Designing a nanobody against a type VII secretion system-associated protein

An aspartate on a helix marks this site, with a patch of nonpolar side chains and a strand nearby. The target is a type VII secretion system-associated protein from Saccharopolyspora, possibly just one domain of it, and the binder is a 124-residue nanobody. All structures here are models, so every effect on binding is a prediction rather than a measurement.

Target sequence: MNPMDPPGPSAEAGRWHLVTDPAWQAADEQDQPPVTAVVGGWYLDDDGVVGRFQPNPDYEPSSPGLPTDPVDAAMQRVADGGSGDDEVLERLRQVRLGIAISDEGKTIVAPAPDDVPAVLVTTAAAHRERVRVDRWLELTIGELAAGTTKAGVDVLLNPGAAVSMRIQADALKRFVVEKAPESNE

Starting nanobody: QVQLVESGGGLVQAGGSLKVSCAASGRTSSIYSMAWFRQAPGKEREFVSGITRLGLGYYADSVKGRFTISRDNTKNTVSLQMDSLKPEDTAVYYCAALRREGLGLRKEESYDYWGQGTQVTVSS

Here is the predicted structure of the unmutated complex.
Amino acid sequence: MNPMDPPGPSAEAGRWHLVTDPAWQAADEQDQPPVTAVVGGWYLDDDGVVGRFQPNPDYEPSSPGLPTDPVDAAMQRVADGGSGDDEVLERLRQVRLGIAISDEGKTIVAPAPDDVPAVLVTTAAAHRERVRVDRWLELTIGELAAGTTKAGVDVLLNPGAAVSMRIQADALKRFVVEKAPESNE
Amino acid sequence: QVQLVESGGGLVQAGGSLKVSCAASGRTSSIYSMAWFRQAPGKEREFVSGITRLGLGYYADSVKGRFTISRDNTKNTVSLQMDSLKPEDTAVYYCAALRREGLGLRKEESYDYWGQGTQVTVSS
């Protein structure tokens, strides 16, 4: 079971579906989590359509390194040997990403730990404190991929986090642009 | 099928740096993950670091923060930059390749192809 999964189609519409810290346990059915134990949530609208995950900026993890969002959780599972790259890619559709920009509004390119130039991207605002940049633009994975494809520049996800990754521009392009045709050829 | 060739080993002082590289040839499109394992004399071979096709690096706890793995899928190479080396890092370093997602990325039994190894020696 993956606690970062979006609510299923039978979940109650018109409501938030919250993800809570694993250390918090309701003592009875009516207990509500304190705001600091809420990792974030999904909103399921009245038509049953689930939006992107919204991280809770007030979340206080019960232990260091607990995931902040579905992408961070997937990256940690892959790093532990429990999942594969396809999960990370699919989770990228479930979040809004932050990209570091200069005071002039230009995308910042910086060396990744392996010295390859990359744009600096976060999967939740909690990761921005490790990047010494004050300005961020939010975007979807499709918007990010369009920009990185044009520029030929890689993406560094969650710079400075314990689990971080550099995604090659070609890999991101293949995921977003080249998924359609699913042929048997 | 796939051949792996390591390079870049050698002798270095404690606190120093060294980079080892692994070149893959043959049916490289089938490779999902590439990894480094190491074996010191009298010890079992142990996982050091690996990197998935997408570029997610993963590390043994003993090397986190000191070692950086990188992968160039165009050249089919993997490199391990080793900084702040300690005498305990002395070992033969083996490159390995794994074909399938969903297997244990840190387990040597999961890896299908192996190189011959390169010696890294860290003097005190």

Residues are numbered sequentially along each chain, without an antibody numbering scheme. The aspartate is the target's Asp85, which initially takes hydrogen bonds from the binder's Tyr32 in CDR1 and Thr52, Arg53 and Leu54 in CDR2. Each candidate makes a swap in the binder and is compared with the working design, the best one so far.

1. Leu105 in CDR3 rests against the target's Gly81. What happens with the larger, aromatic side chain of L105F? Result: Predicted binding is sharply reduced. The model finds no dependable placement for the binder, perhaps because a rigid ring fits poorly against this part of the target.

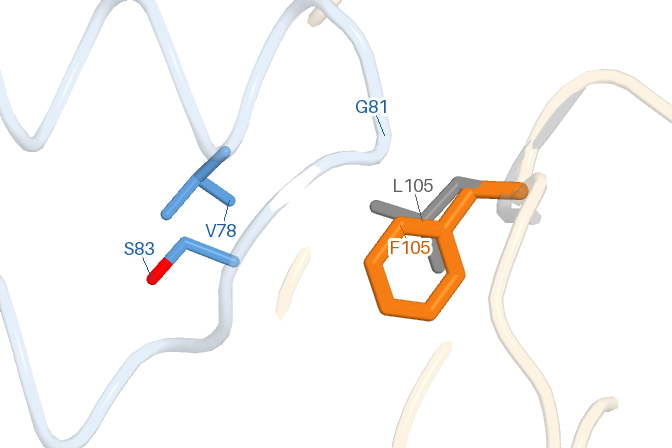
L105F is overlaid on the earlier pose near Val78, Gly81 and Ser83, with the old side chain gray, the new one orange and target residues blue. Throughout, dashed lines are the polar contacts of just the one model drawn; the discussion ignores those that don't recur across predictions.

2. Leu54 in CDR2 bonds to the target's Asp85 through its backbone and packs against Asp85, Val88, Leu89, Met165 and Ile167. How does L54Y fare? Result: It scores far below the working design. No reliable pose emerges, which suggests that this largely nonpolar spot suits leucine's shape better than a flat ring with a polar group.

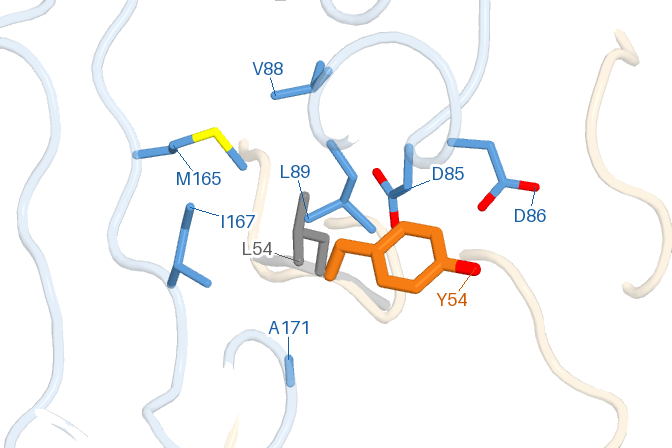
L54Y is overlaid on the earlier pose among Asp85, Val88, Leu89, Met165 and Ile167.

3. Leu56, also in CDR2, lies against the target's Met75, Val78, Ala79 and Met165. What does L56Y do in this nonpolar patch? Result: The swap is expected to hurt badly. The binder's position becomes uncertain, and tyrosine may be too bulky or too polar for the space between helix and strand.

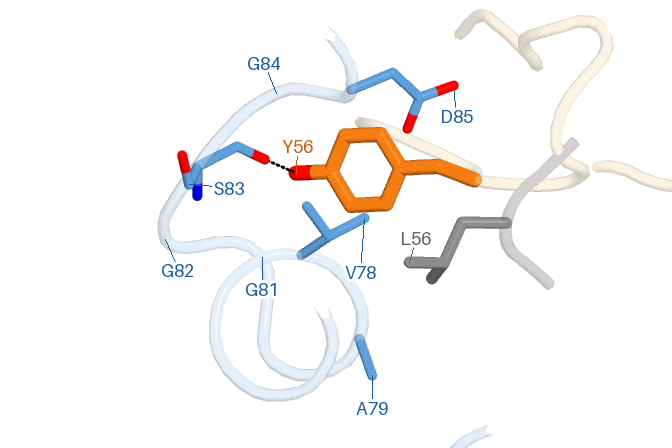
L56Y is shown with Val78, Ala79, Gly81 and Asp85.

4. Arg53 in CDR2 contacts the target's Asp85 through a backbone hydrogen bond. Does the side chain matter, as in R53H? Result: The change is predicted to be strongly deleterious, and no clear docking remains. Histidine could make the same backbone bond, so the contacts do not explain this, though losing a positive charge near an acidic surface may contribute.

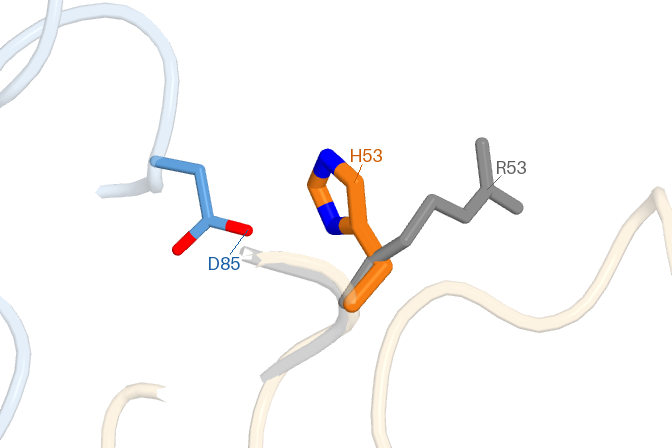
R53H is overlaid on the earlier pose beside Asp85.

5. Gly55 in CDR2 only grazes the target's Met165 and Arg166. What follows when G55V adds a branched side chain? Result: Predicted binding is reduced. With no trustworthy pose to inspect, one possible reason is that the loop needs glycine's backbone freedom or its small size.

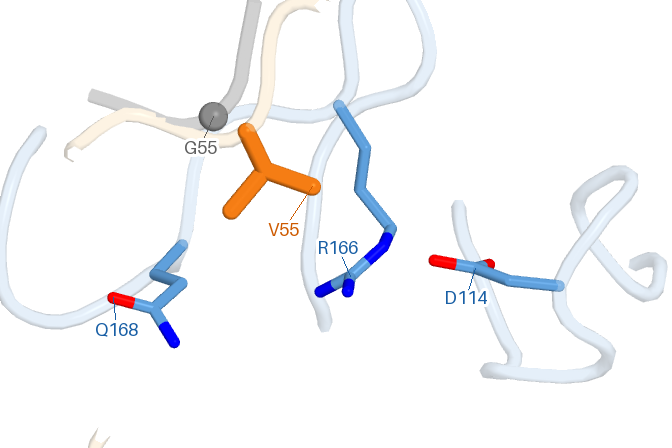
G55V is shown with Asp114, Arg166 and Gln168.

6. Leu56 still packs on the target's Met75, Val78, Ala79 and Met165. How does the short, acidic side chain of L56D compare? Result: It is predicted to destabilize the complex severely. The binder has no settled position, probably because a carboxylate is costly to bury among nonpolar groups.

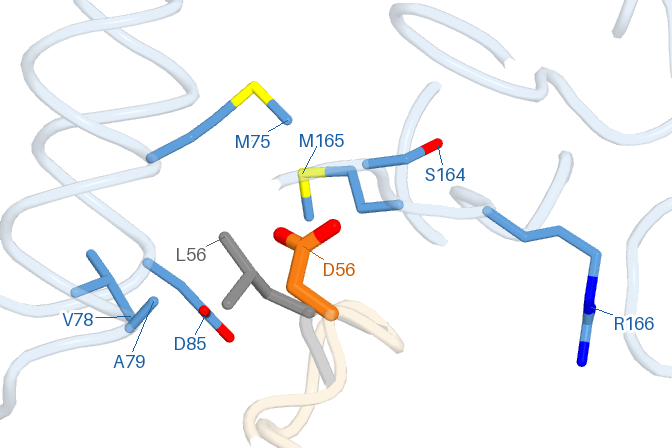
L56D is overlaid on the earlier pose near Met75, Val78, Ala79 and Met165.

7. L56K puts a long chain with a positive tip where leucine meets that same patch. What does the opposite charge do? Result: This candidate scores far below the working design, with no credible pose. Although the target has acidic residues nearby, leucine's own partners offer nothing to balance a charge.

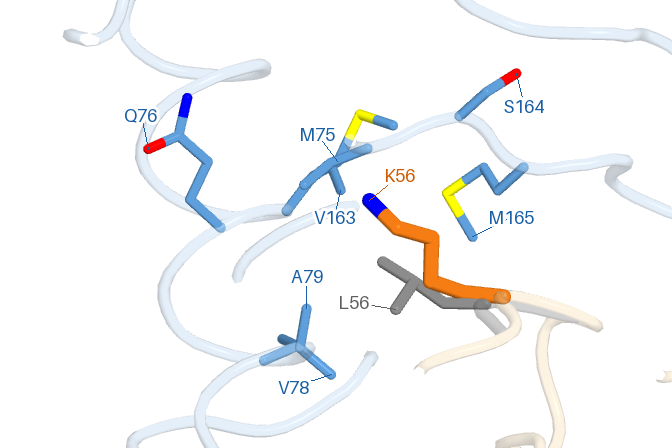
L56K is overlaid on the earlier pose near Met75, Val78, Ala79, Val163 and Met165.

8. Leu103 in CDR3 just brushes the target's Gly81. Does L103F make a difference so far out on the rim? Result: Predicted binding is improved, and L103F joins the working design. Phenylalanine has the same faint contact with Gly81, so the interface offers no explanation. An effect on the shape of CDR3 is possible.

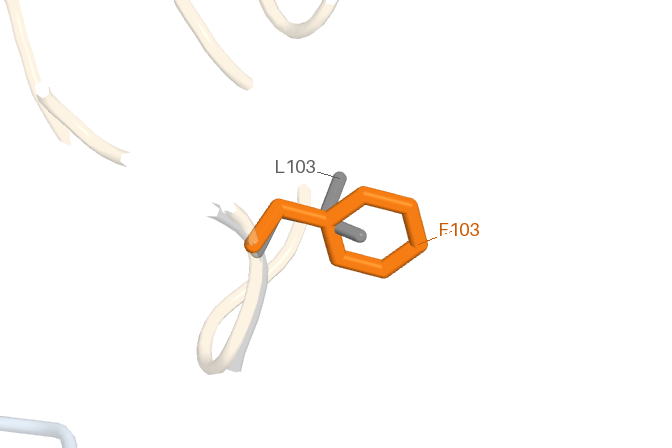
L103F is shown with no target residue close enough to be drawn.

9. Thr52 in CDR2 hydrogen-bonds to the target's Asp85. What comes of T52L, with its larger, nonpolar side chain? Result: It is expected to hurt greatly. The model cannot place the binder with confidence. Leucine has no hydroxyl to offer Asp85, and it may also crowd the carboxylate.

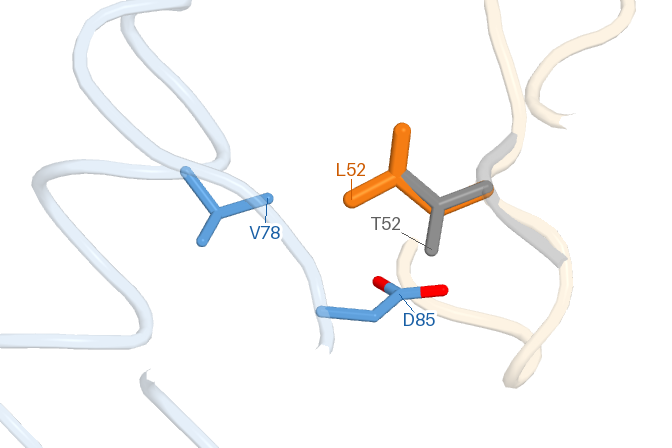
T52L is overlaid on the earlier pose beside Val78 and Asp85.

10. L56E replaces the leucine on the target's Met75, Val78, Ala79 and Met165 with an acid that reaches farther than aspartate. How does that play out? Result: Predicted binding is greatly reduced, and the pose is unresolved. Together with the tyrosine, aspartate and lysine candidates, this suggests a preference for a medium-sized, wholly nonpolar side chain.

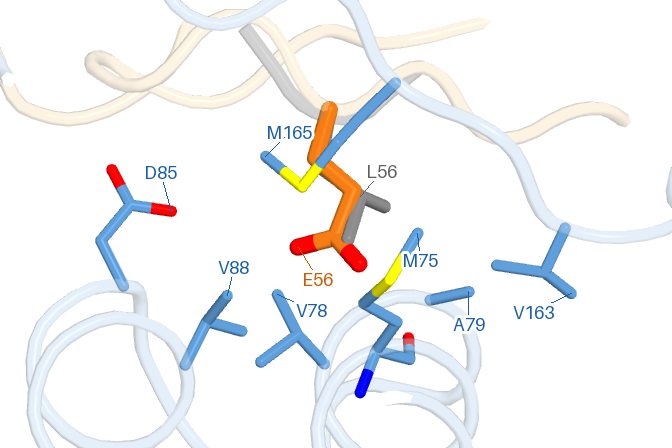
L56E is overlaid on the earlier pose near Met75, Val78, Ala79, Asp85 and Met165.

11. Gly57 in CDR2 has no lasting contact with the target. What happens when G57M gives it a long, flexible side chain? Result: The swap is predicted to stabilize the complex greatly, and it is carried forward. Met57 packs on the target's Ser164, Met165 and Arg166 and forms a backbone-to-backbone hydrogen bond with Ser164. The binder shifts, adding similar bonds from its Gly55 to Arg166 and its Tyr59 to Ala162, while its Lys64 packs on Ala162. In exchange, the binder's Arg53 loses its bond to Asp85, and Leu54 leaves Val88 and Leu89. CDR2 now appears to pair with the target's strand as in a sheet, which probably outweighs those losses.

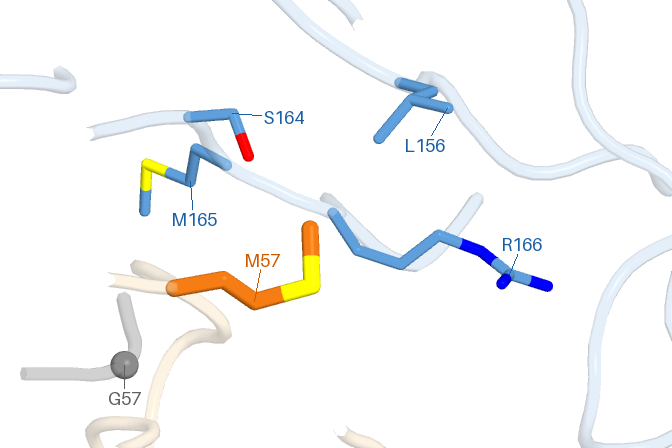
G57M is shown with Leu156, Ser164, Met165 and Arg166.

12. In the shifted pose, Leu105 packs on the target's Val78 and Ala79, and its backbone bonds to that of Ala79. How does the unbranched chain of L105M do? Result: It scores below the working design. Met105 keeps both contacts with Ala79 but loses Val78, while the binder's Tyr58 gains packing on Ala79. Leucine's branched shape may fit this helix surface more closely.

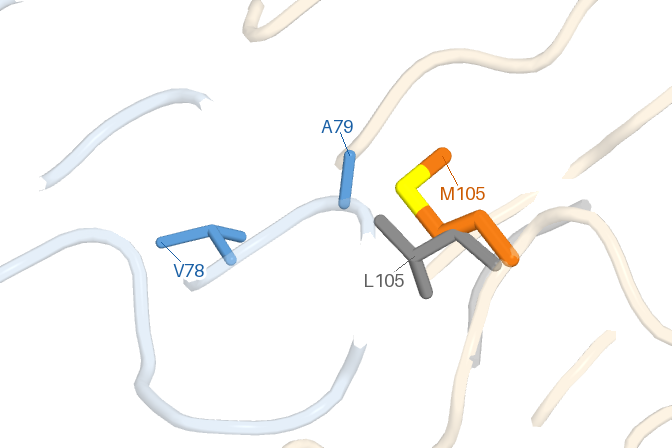
L105M is shown beside Val78 and Ala79.

13. Gly104 in CDR3 skims the target's Ala79, Asp80 and Gly81. What is the effect of the small hydroxyl side chain in G104S? Result: The swap is predicted to be roughly neutral, and the working design keeps glycine. Serine touches the same residues just as lightly, so it seems to fit without adding anything.

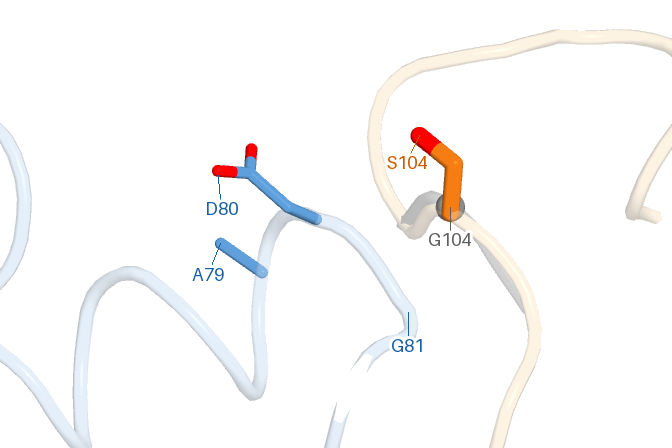
G104S is shown near Ala79, Asp80 and Gly81.

14. Leu54 now packs only on the target's Asp85, still bonding to it through the backbone. What does L54H do in this setting? Result: It is predicted to be highly deleterious, leaving no convincing pose. As with tyrosine, a flat, polar ring seems a poor substitute for leucine, although the few remaining contacts hardly account for so large an effect.

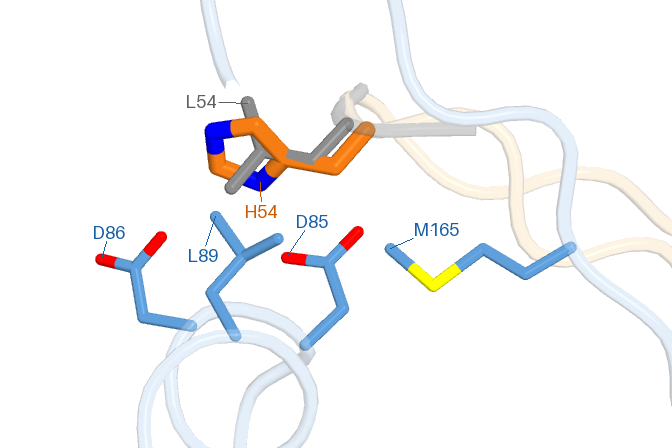
L54H is shown with Asp85, Asp86, Leu89 and Met165.

15. Gly102 in CDR3 makes only glancing contact with the target's Gly81 and Ser83. Does the single added methyl group of G102A register? Result: Predicted binding is sharply reduced, and the docking becomes unreliable. Such light contacts explain little. The loop may need a backbone conformation that glycine adopts most easily.

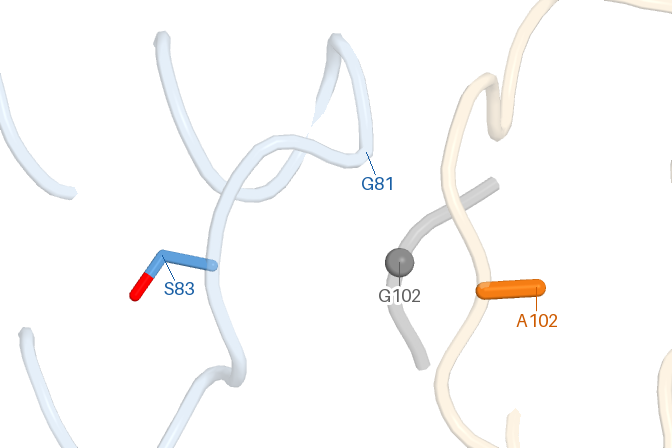
G102A is shown beside Gly81 and Ser83.

16. Tyr32 in CDR1 packs on the target's Asp85 and hydrogen-bonds to it. How does Y32Q, offering an amide instead, compare? Result: The swap is expected to hurt. Gln32 makes no consistent target contact, and the binder's Glu101 loses its packing on Gly84. Glutamine can donate hydrogen bonds, but it probably lacks the reach and rigidity that hold tyrosine's hydroxyl in place.

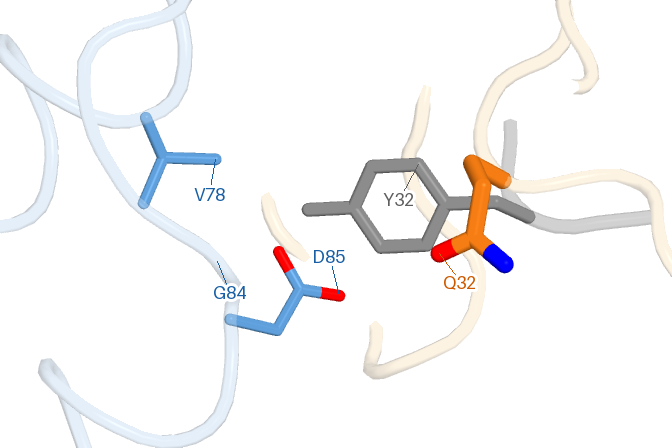
Y32Q is shown with Val78, Gly84 and Asp85.

17. Tyr58 in CDR2 makes only slight contact with the target's Ala162 and Val163. What happens with the smaller side chain of Y58V? Result: It is predicted to be beneficial, and it enters the working design. Val58 packs on the target's Ala79 and Val163. A compact nonpolar group seems to fit between helix and strand, and valine's preference for extended backbones may support the pairing.

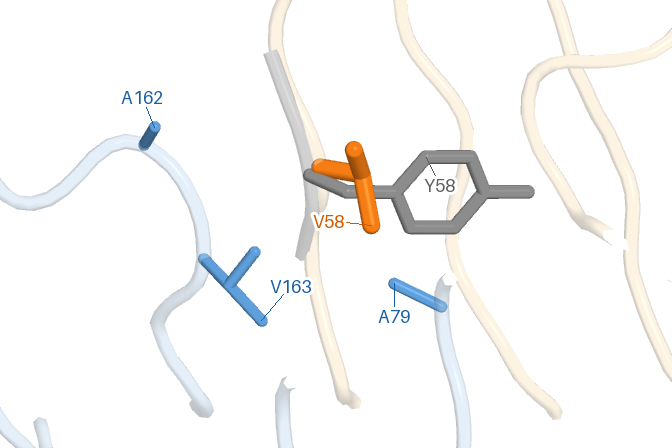
Y58V is shown with Ala79, Ala162 and Val163.

18. Leu105 continues to pack on the target's Val78 and Ala79, with a backbone bond to Ala79. How does L105F fare in the present pose? Result: It scores below the working design, by a smaller margin than before. Phe105 retains all these contacts, so they do not explain the drop. Leucine may simply fit with less strain.

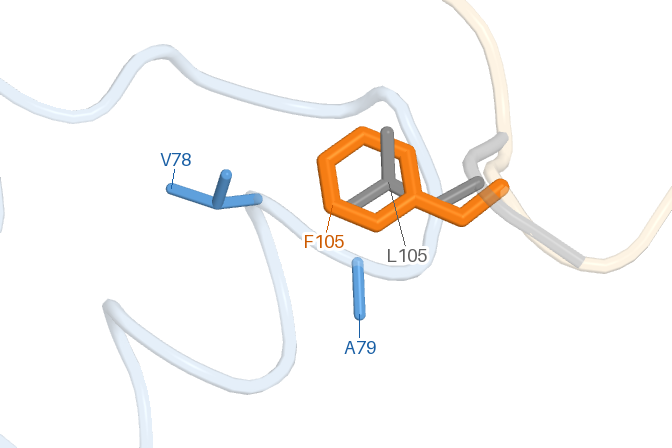
L105F is shown beside Val78 and Ala79.

The best design carries G57M + Y58V + L103F. It scores far above the starting nanobody, and its interface is predicted with confidence.

Final nanobody: QVQLVESGGGLVQAGGSLKVSCAASGRTSSIYSMAWFRQAPGKEREFVSGITRLGLMVYADSVKGRFTISRDNTKNTVSLQMDSLKPEDTAVYYCAALRREGFGLRKEESYDYWGQGTQVTVSS

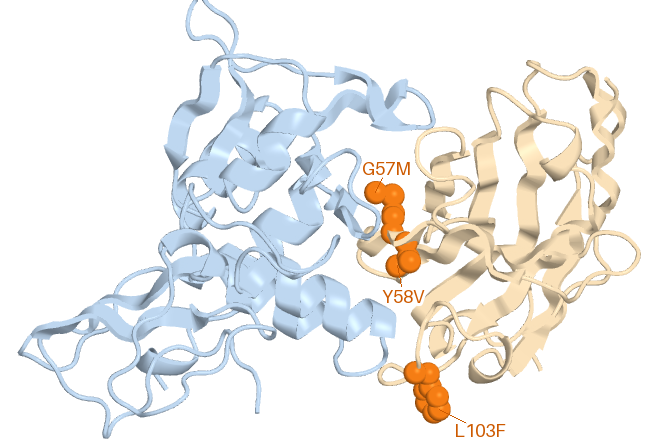
The whole final complex has the target in pale blue, the binder in pale orange and the changed side chains as orange spheres.

The predictions favor a binder that pairs with the target's strand. The backbones of its Gly55, Met57 and Tyr59 bond to Arg166, Ser164 and Ala162, and the Met57 side chain lies on Ser164 and Met165. Beside this, the target's Met75, Val78, Ala79, Val163 and Met165 call for small or medium aliphatic side chains, supplied by the binder's Leu56, Val58 and Leu105.

The target's Asp85 is best served by hydroxyl groups from Tyr32 and Thr52, together with the backbone and packing of Leu54. At the edges, the binder's Lys19 and Arg106 form salt bridges with Asp114 and Asp80, though no candidate tests their value. Away from the main contacts, the predictions prefer Arg53 to histidine and Phe103 to leucine, and they tolerate serine at 104.

In the binder, the predictions argue against charge or tyrosine at 56, polar rings at 54, methionine or phenylalanine at 105, and giving up the hydroxyls at 32 and 52. They also favor keeping Gly55 and Gly102, where even a small side chain is expected to hurt.